Client: The target is the transcriptional activator HlyU from a Candidatus Competibacteraceae bacterium, possibly just one domain of it: MAIGSLFKKFLGAGASTPPAAETVDYNGYQIQPQPKQQGGQFVTAGIIRKTIGEQLKEQTFIRADTHTSFDDACAHSVRKAQQIIDEQGDRLFEH

The starting nanobody is: QVQLVESGGGLVQPGRSLRLSCAASGYTVSKSSSAWYRQAPGKQRELVASIYTGGVTFYADSVKGRFTISRDNGKNTVYLQMNSLKPEDTAVYYCNVRYGLYWGQGTQVTVSS

The predicted pose of the binder on its target:
């Protein structure tokens, strides 16, 4: 149940990926912005997660837009993830 | 500890204006994006407006031309100026900062005859 913040701390080690930014909850999904550094800019990117049944589902995304600030890239990544969730719901985990 | 306090909501007639304020403590609002969301009864929370660190803004189509987001760094406060209010703008309005990590408790806006 109350797995969000605890989950982020423990699954960071279990997912073998260092955390890039804190996870944001949205409509039952967890969004982790992970902007990719490309030269002096950051590319919109992140991970959408949701536990369905007993399985943690996740889907990565990346877009072409770039930003000069890491925080702005995180904001755009969260916004893009929200759009994906709004359009697809759980189908986003099926490709 | 980060605290966000929204104010400025209320009951107004259609066509009138309101200005919402979100005063932050424990976090400097200019360091990240800020946004206003709203949630009407029976609906999911939706983005209304956002402002990024460089001052670029985004608005939902339903509020473009009527709402303006701004921030006053000296007062560590984010604003939403809402003009030409319509009944469909009725909702609880929530401030957030740092791309969704910190949220206020919300302020009710009701637009009704």
């Amino acid at each position: 149940m109350a797995i969000g913040s605890l989950f982020k701390k423990f699954l960071g080690a279990g997912a073998s990926t260092p955390p890039a930014a804190e996870t944001v909850d949205y409509n039952g999904y967890q969004i982790q912005p992970q902007p990719k550094q490309q030269g002096g800019q950051f590319v919109t990117a992140g991970i959408i997660r949701k536990t369905i049944g007993e399985q943690l589902k996740e889907q990565t995304f990346i877009r072409a837009d770039t930003h000069t600030s890491f925080d702005d890239a995180c904001a755009h990544s969260v916004r893009k993830a929200q759009q994906i969730i709004d359009e697809q719901g759980d189908r986003l985990f099926e490709h | 500890q980060v605290q966000l306090v929204e104010s400025g909501g209320g009951l107004v007639q259609p066509g009138r204006s309101l200005r919402l304020s979100c005063a932050a403590s424990g976090y400097t609002v200019s360091k990240s994006s800020s946004a206003w969301y709203r949630q009407a009864p029976g609906k999911q929370r939706e983005l209304v407006a956002s402002i990024y660190t460089g001052g670029v803004t985004f608005y939902a189509d339903s509020v473009k031309g009527r709402f303006t987001i701004s921030r006053d760094n000296g007062k560590n406060t984010v604003y939403l100026q809402m003009n030409s209010l319509k009944p469909e703008d009725t909702a609880v309005y929530y401030c957030n900062v740092r791309y969704g990590l910190y949220w206020g408790q919300g302020t009710q806006v009701t637009v009704s005859s």

Consultant: Every structure and change in binding discussed here is a computational prediction, not an experimental observation.

Client: Numbering sequentially along each chain, the first variant has leucine in place of the binder's Tyr52, histidine in place of Thr53 and tryptophan in place of Leu101. What happens?

Consultant: In CDR2, Tyr52 packs against the target's Asp72, Ala75 and His76, and Thr53 hydrogen-bonds to Asp72. In CDR3, Leu101 rests on the target's Glu22. The combination is predicted to be deleterious. No reliable pose emerges, so the edits cannot be judged separately, and the starting design remains the current lead.

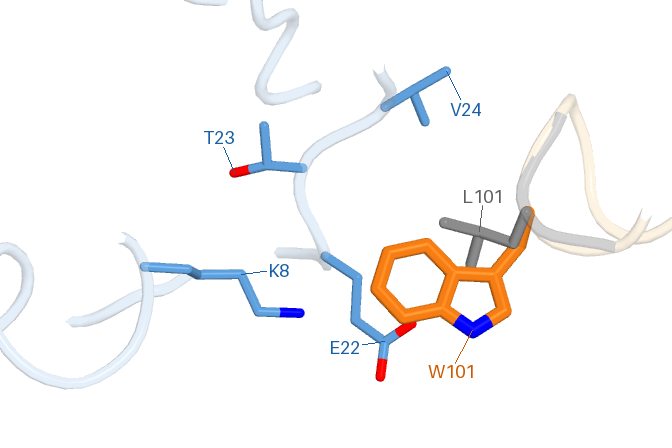
Tryptophan in place of Leu101, overlaid on the earlier pose near the target's Glu22 and Val24, with old side chains gray, new ones orange and target residues blue. These views use one predicted model apiece and draw its polar contacts as dashes; the text counts only contacts that most of the models share.

Client: What about valine in place of Leu101, alone?

Consultant: This shortens the side chain lying against Glu22. The predicted effect is positive, making this the current lead. Val101 keeps that contact, while the binder's Tyr99 gains a hydrogen bond to the Glu22 backbone and its Tyr37 gains packing on the target's Gln82. A smaller residue may let CDR3 settle closer.

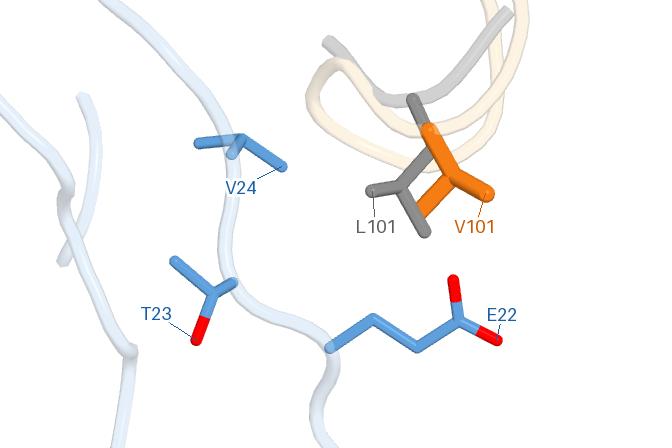
Valine in place of Leu101, beside the target's Glu22, Thr23 and Val24.

Client: And proline in place of Ser33?

Consultant: This CDR1 serine only grazes the target's Asp72 and Ala75. The edit is computed to be strongly unfavorable, leaving no dependable pose. Proline restricts the backbone and removes an amide hydrogen, which the loop may not accommodate in these surroundings.

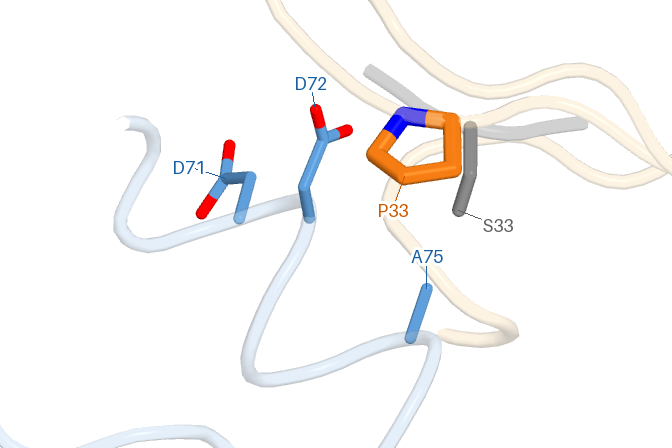
Proline in place of Ser33, near the target's Asp71, Asp72 and Ala75.

Client: How about serine in place of Lys31, histidine in place of Tyr52 and lysine in place of Arg98?

Consultant: Tyr52 lies on the target helix, whereas Lys31 just brushes the target's Asp71, and Arg98 its Ala20 and Glu22. This variant is far inferior by the score, and its placement is uncertain. Losing the larger ring at 52 could matter, but the other edits may contribute.

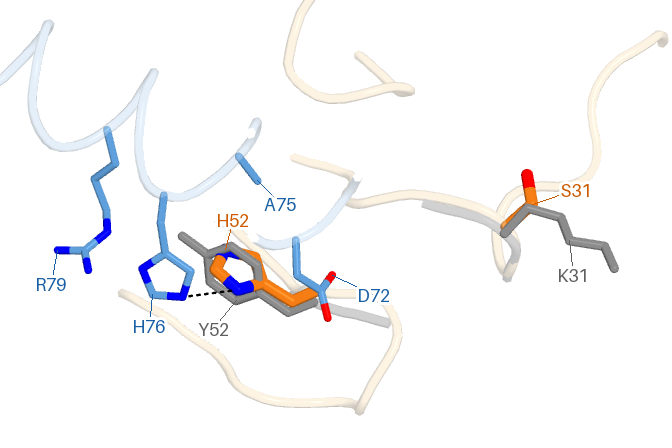
Histidine in place of Tyr52 and serine in place of Lys31, with the target's Asp72, Ala75, His76 and Arg79.

Client: Suppose proline in place of Ser33 comes with glycine in place of Thr53.

Consultant: Ser33 makes only glancing contact, but Thr53 packs on Asp72 and hydrogen-bonds to it through both side chain and backbone. The pair is predicted to be very damaging. With no trustworthy pose, all it shows is that glycine alone does not rescue the proline.

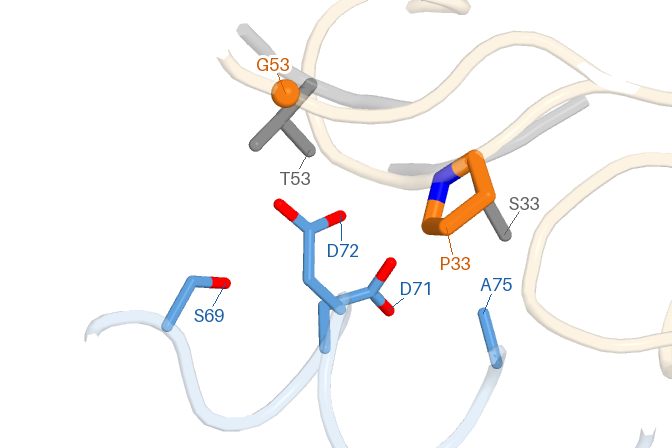
Glycine in place of Thr53 and proline in place of Ser33, overlaid on the earlier pose near the target's Asp71, Asp72 and Ala75.

Client: And those same two edits, plus serine in place of Val56?

Consultant: Val56, in CDR2, has no lasting contact with the target. This combination is predicted to be beneficial, and all three edits enter the current lead. The binder's Pro33 packs on Asp71 and Ala75, Gly53 keeps the backbone hydrogen bond to Asp72, and Gly54 adds another. Ser56 is the only difference from the preceding variant, yet it also stays off the target, so contacts do not explain its effect. It may influence the shape of the loop.

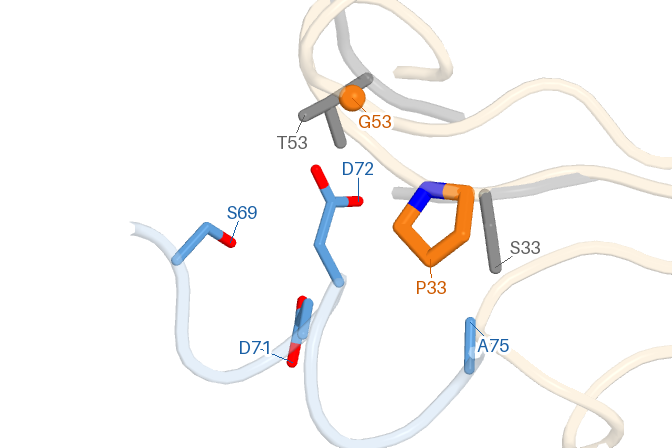
Proline in place of Ser33 and glycine in place of Thr53, with the target's Ser69, Asp71, Asp72 and Ala75.

Client: What about glycine in place of Tyr52, leucine in place of Tyr99 and isoleucine in place of Val101?

Consultant: Tyr52 now supplements its packing with a hydrogen bond to the target's Arg79. Tyr99 bonds to the Glu22 backbone and nestles among the target's Ala21, Val24, Pro33, Cys74, Ala75 and Val78, while Val101 touches Glu22. The predicted effect is sharply negative. No credible pose remains, plausibly because both rings and their hydroxyls disappear together.

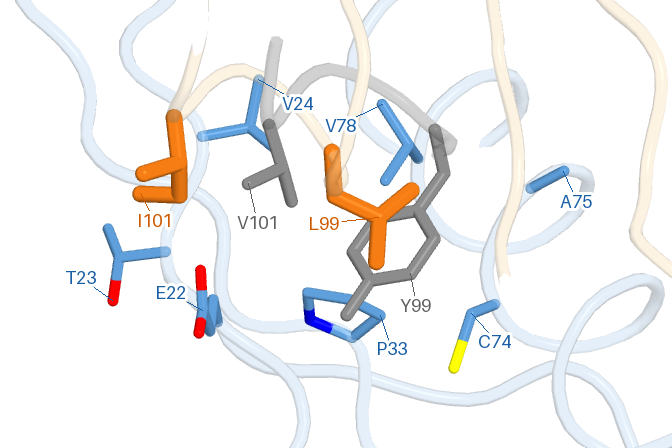
Leucine in place of Tyr99 and isoleucine in place of Val101, with the target's Glu22, Val24, Pro33, Cys74, Ala75 and Val78.

Client: What does aspartate in place of Tyr52 do by itself?

Consultant: It removes the ring that covers Asp72, Ala75 and His76 and bonds to Arg79. That is computed to be highly unfavorable. Asp52 touches only Asp72, bringing negative charges together, and Gly54 loses its backbone bond to that residue. Repulsion and lost packing probably both contribute.

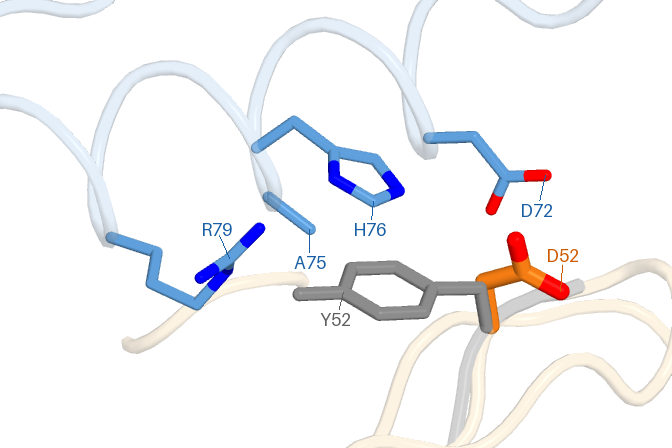
Aspartate in place of Tyr52, with the target's Asp72, Ala75, His76 and Arg79.

Client: How do valine in place of the binder's Pro33 and serine in place of Gly100 fare?

Consultant: The proline sits against Asp71 and Ala75, and Gly100 scarcely reaches the target's Val24. Together the edits are predicted to be severely deleterious, with no convincing pose. Proline and glycine both have unusual backbone preferences, so either replacement might distort its loop.

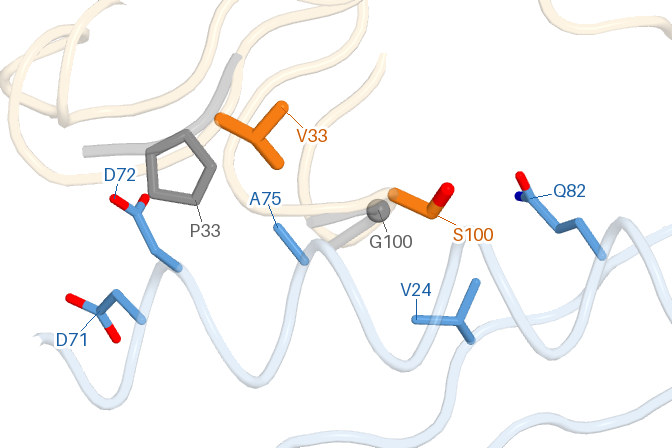
Valine in place of the binder's Pro33 and serine in place of Gly100, with the target's Val24, Asp71, Asp72 and Ala75.

Client: And glutamate in place of Tyr27 with asparagine in place of Ser32?

Consultant: Both CDR1 residues make only faint contact with Asp71. By the score, the variant is much inferior, and it cannot be placed reliably. Such light contacts explain little, though a new negative charge near Asp71 or a disturbed loop could be responsible.

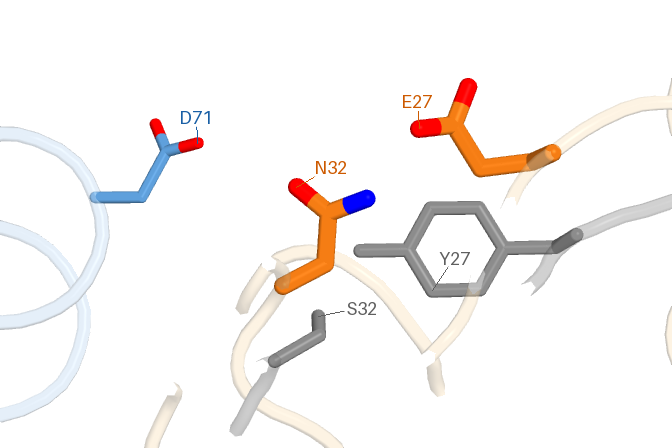
Asparagine in place of Ser32 and glutamate in place of Tyr27, with the target's Asp71.

Client: What about serine in place of Gly54 and tyrosine in place of Phe58?

Consultant: Within CDR2, the Gly54 backbone bonds to Asp72 and Phe58 leans on Arg79. The pair is predicted to be advantageous, and both edits join the current lead. Ser54 and Tyr58 make the same contacts as their predecessors, so the interface offers no obvious explanation.

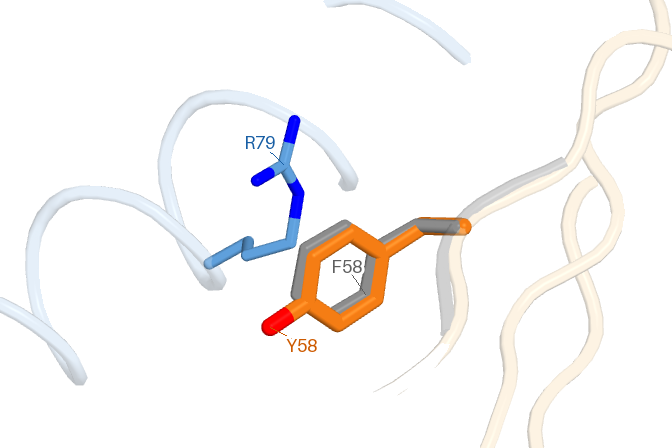
Tyrosine in place of Phe58, beside the target's Arg79.

Client: What if phenylalanine goes back in place of Tyr58?

Consultant: That takes the hydroxyl off the ring resting on Arg79. The edit is predicted to be neutral, and the current lead keeps tyrosine. Phenylalanine packs on Arg79 too, so the hydroxyl seems dispensable. This points to Ser54 as the main source of the preceding gain, perhaps by steadying the loop.

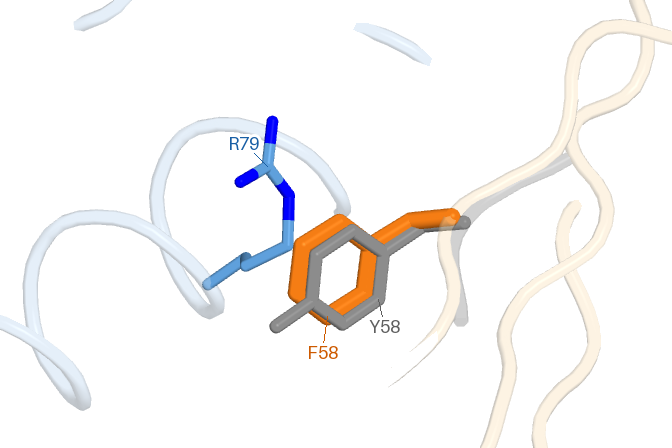
Phenylalanine in place of Tyr58, beside the target's Arg79.

Client: How about leucine in place of Tyr52, isoleucine in place of Gly53 and arginine in place of Tyr58?

Consultant: Tyr52 covers the helix and bonds to Arg79, Gly53 offers its backbone to Asp72, and Tyr58 packs on Arg79. The predicted effect is strongly negative, and the pose becomes uncertain. Lost aromatic packing, crowding at 53 and repulsion between arginines are all possible causes.

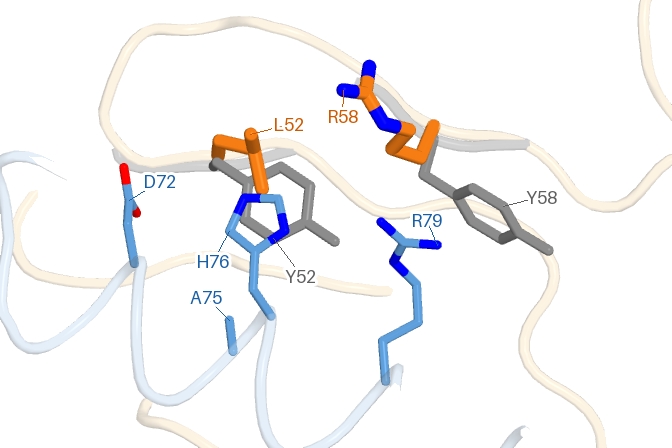
Leucine in place of Tyr52 and arginine in place of Tyr58, overlaid on the earlier pose with the target's Asp72, Ala75, His76 and Arg79.

Client: And alanine in place of Ser32 with phenylalanine in place of Tyr58?

Consultant: Ser32 only skims Asp71, while Tyr58 lies on Arg79. These edits are predicted to be tolerated, with essentially no change, and neither is carried forward. Ala32 has no persistent target contact, and Phe58 keeps the packing. Since the edit at 58 is neutral alone, the serine's hydroxyl appears unimportant too.

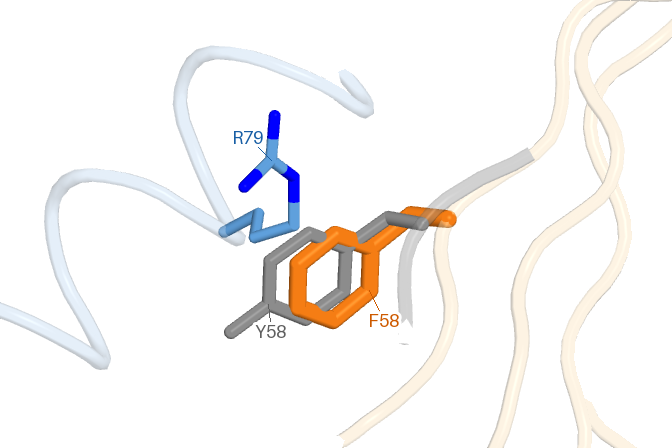
Phenylalanine in place of Tyr58, next to the target's Arg79.

Client: What about leucine in place of the binder's Pro33 and phenylalanine in place of Tyr99?

Consultant: The proline packs on Asp71 and Ala75, and Tyr99 occupies the nonpolar patch around Val24 and Val78 while bonding to the Glu22 backbone. This variant is computed to be very unfavorable. Leu33 retains only Ala75. Phe99 stays in the patch but loses Glu22 and the target's Pro33. Elsewhere in the binder, Tyr52 loses its contacts with Asp72 and Arg79, and Tyr37 its packing on Gln82, although Arg98 gains a salt bridge to Asp71. The binder seems to shift, and either edit could be the cause.

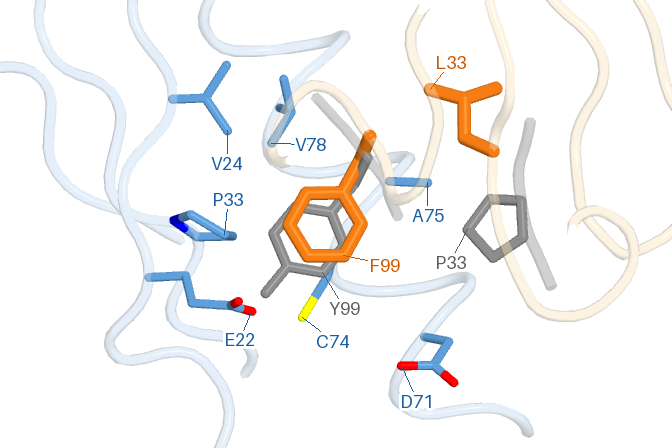
Phenylalanine in place of Tyr99 and leucine in place of the binder's Pro33, with the target's Glu22, Val24, Asp71, Ala75 and Val78.

Client: And arginine in place of Tyr52, tryptophan in place of Tyr58 and glutamine in place of Gly100?

Consultant: Both tyrosines engage Arg79, with Tyr52 also covering Asp72, Ala75 and His76, while Gly100 lightly touches Val24. The set is predicted to be heavily damaging and gives no reliable pose. Arginine might clash electrostatically with Arg79, or the added bulk might not fit.

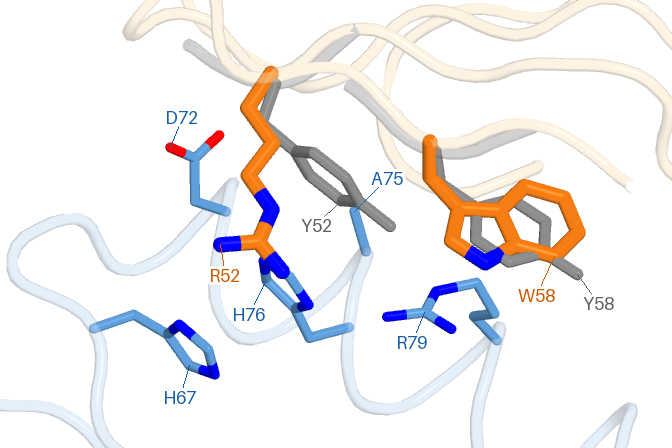
Arginine in place of Tyr52 and tryptophan in place of Tyr58, overlaid on the earlier pose with the target's Asp72, His76 and Arg79.

Client: Which design is best overall?

Consultant: The one carrying Pro33, Gly53, Ser54, Ser56, Tyr58 and Val101. It is far superior to the start by the score, though its predicted interface is only moderately confident.

Its sequence is: QVQLVESGGGLVQPGRSLRLSCAASGYTVSKSPSAWYRQAPGKQRELVASIYGSGSTYYADSVKGRFTISRDNGKNTVYLQMNSLKPEDTAVYYCNVRYGVYWGQGTQVTVSS

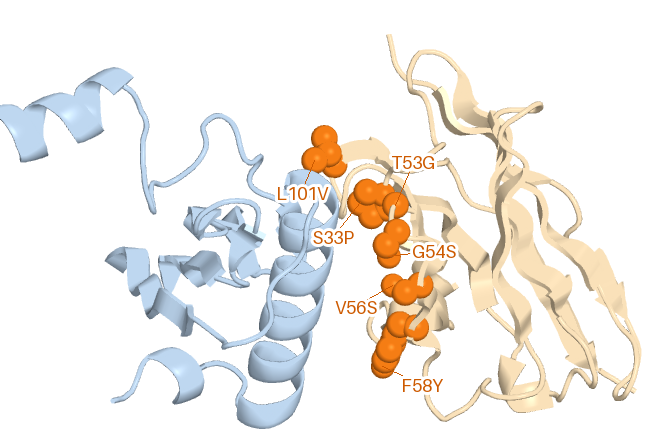
The whole final complex, with the target pale blue, the binder pale orange and side chains that differ from the start as orange spheres.

Client: So what does this target want from a binder?

Consultant: The predictions favor aromatic rings along the target helix from Asp71 to Gln82. In the binder, Tyr99 fills the neighboring nonpolar patch and bonds to the Glu22 backbone, Tyr52 spans Asp72 to Arg79, and either tyrosine or phenylalanine at 58 packs on Arg79. Glycine at 53 and serine at 54 present their backbones to Asp72. Proline at 33 suits Asp71 and Ala75, but is favored only alongside the CDR2 edits, including Ser56.

At the target's Glu22, compact valine is preferred to leucine at 101, and Arg98 supplies a salt bridge. The framework contributes Tyr37 on the target's Gln82, Gln44 on its Asn27 and Leu47 on its Arg79, though these positions are never varied.

The predictions argue most directly against a negative charge at 52, beside Asp72. Every variant replacing Tyr52 or Tyr99 fares worse, as do those adding bulk at 100, although most carry other edits that may share the blame.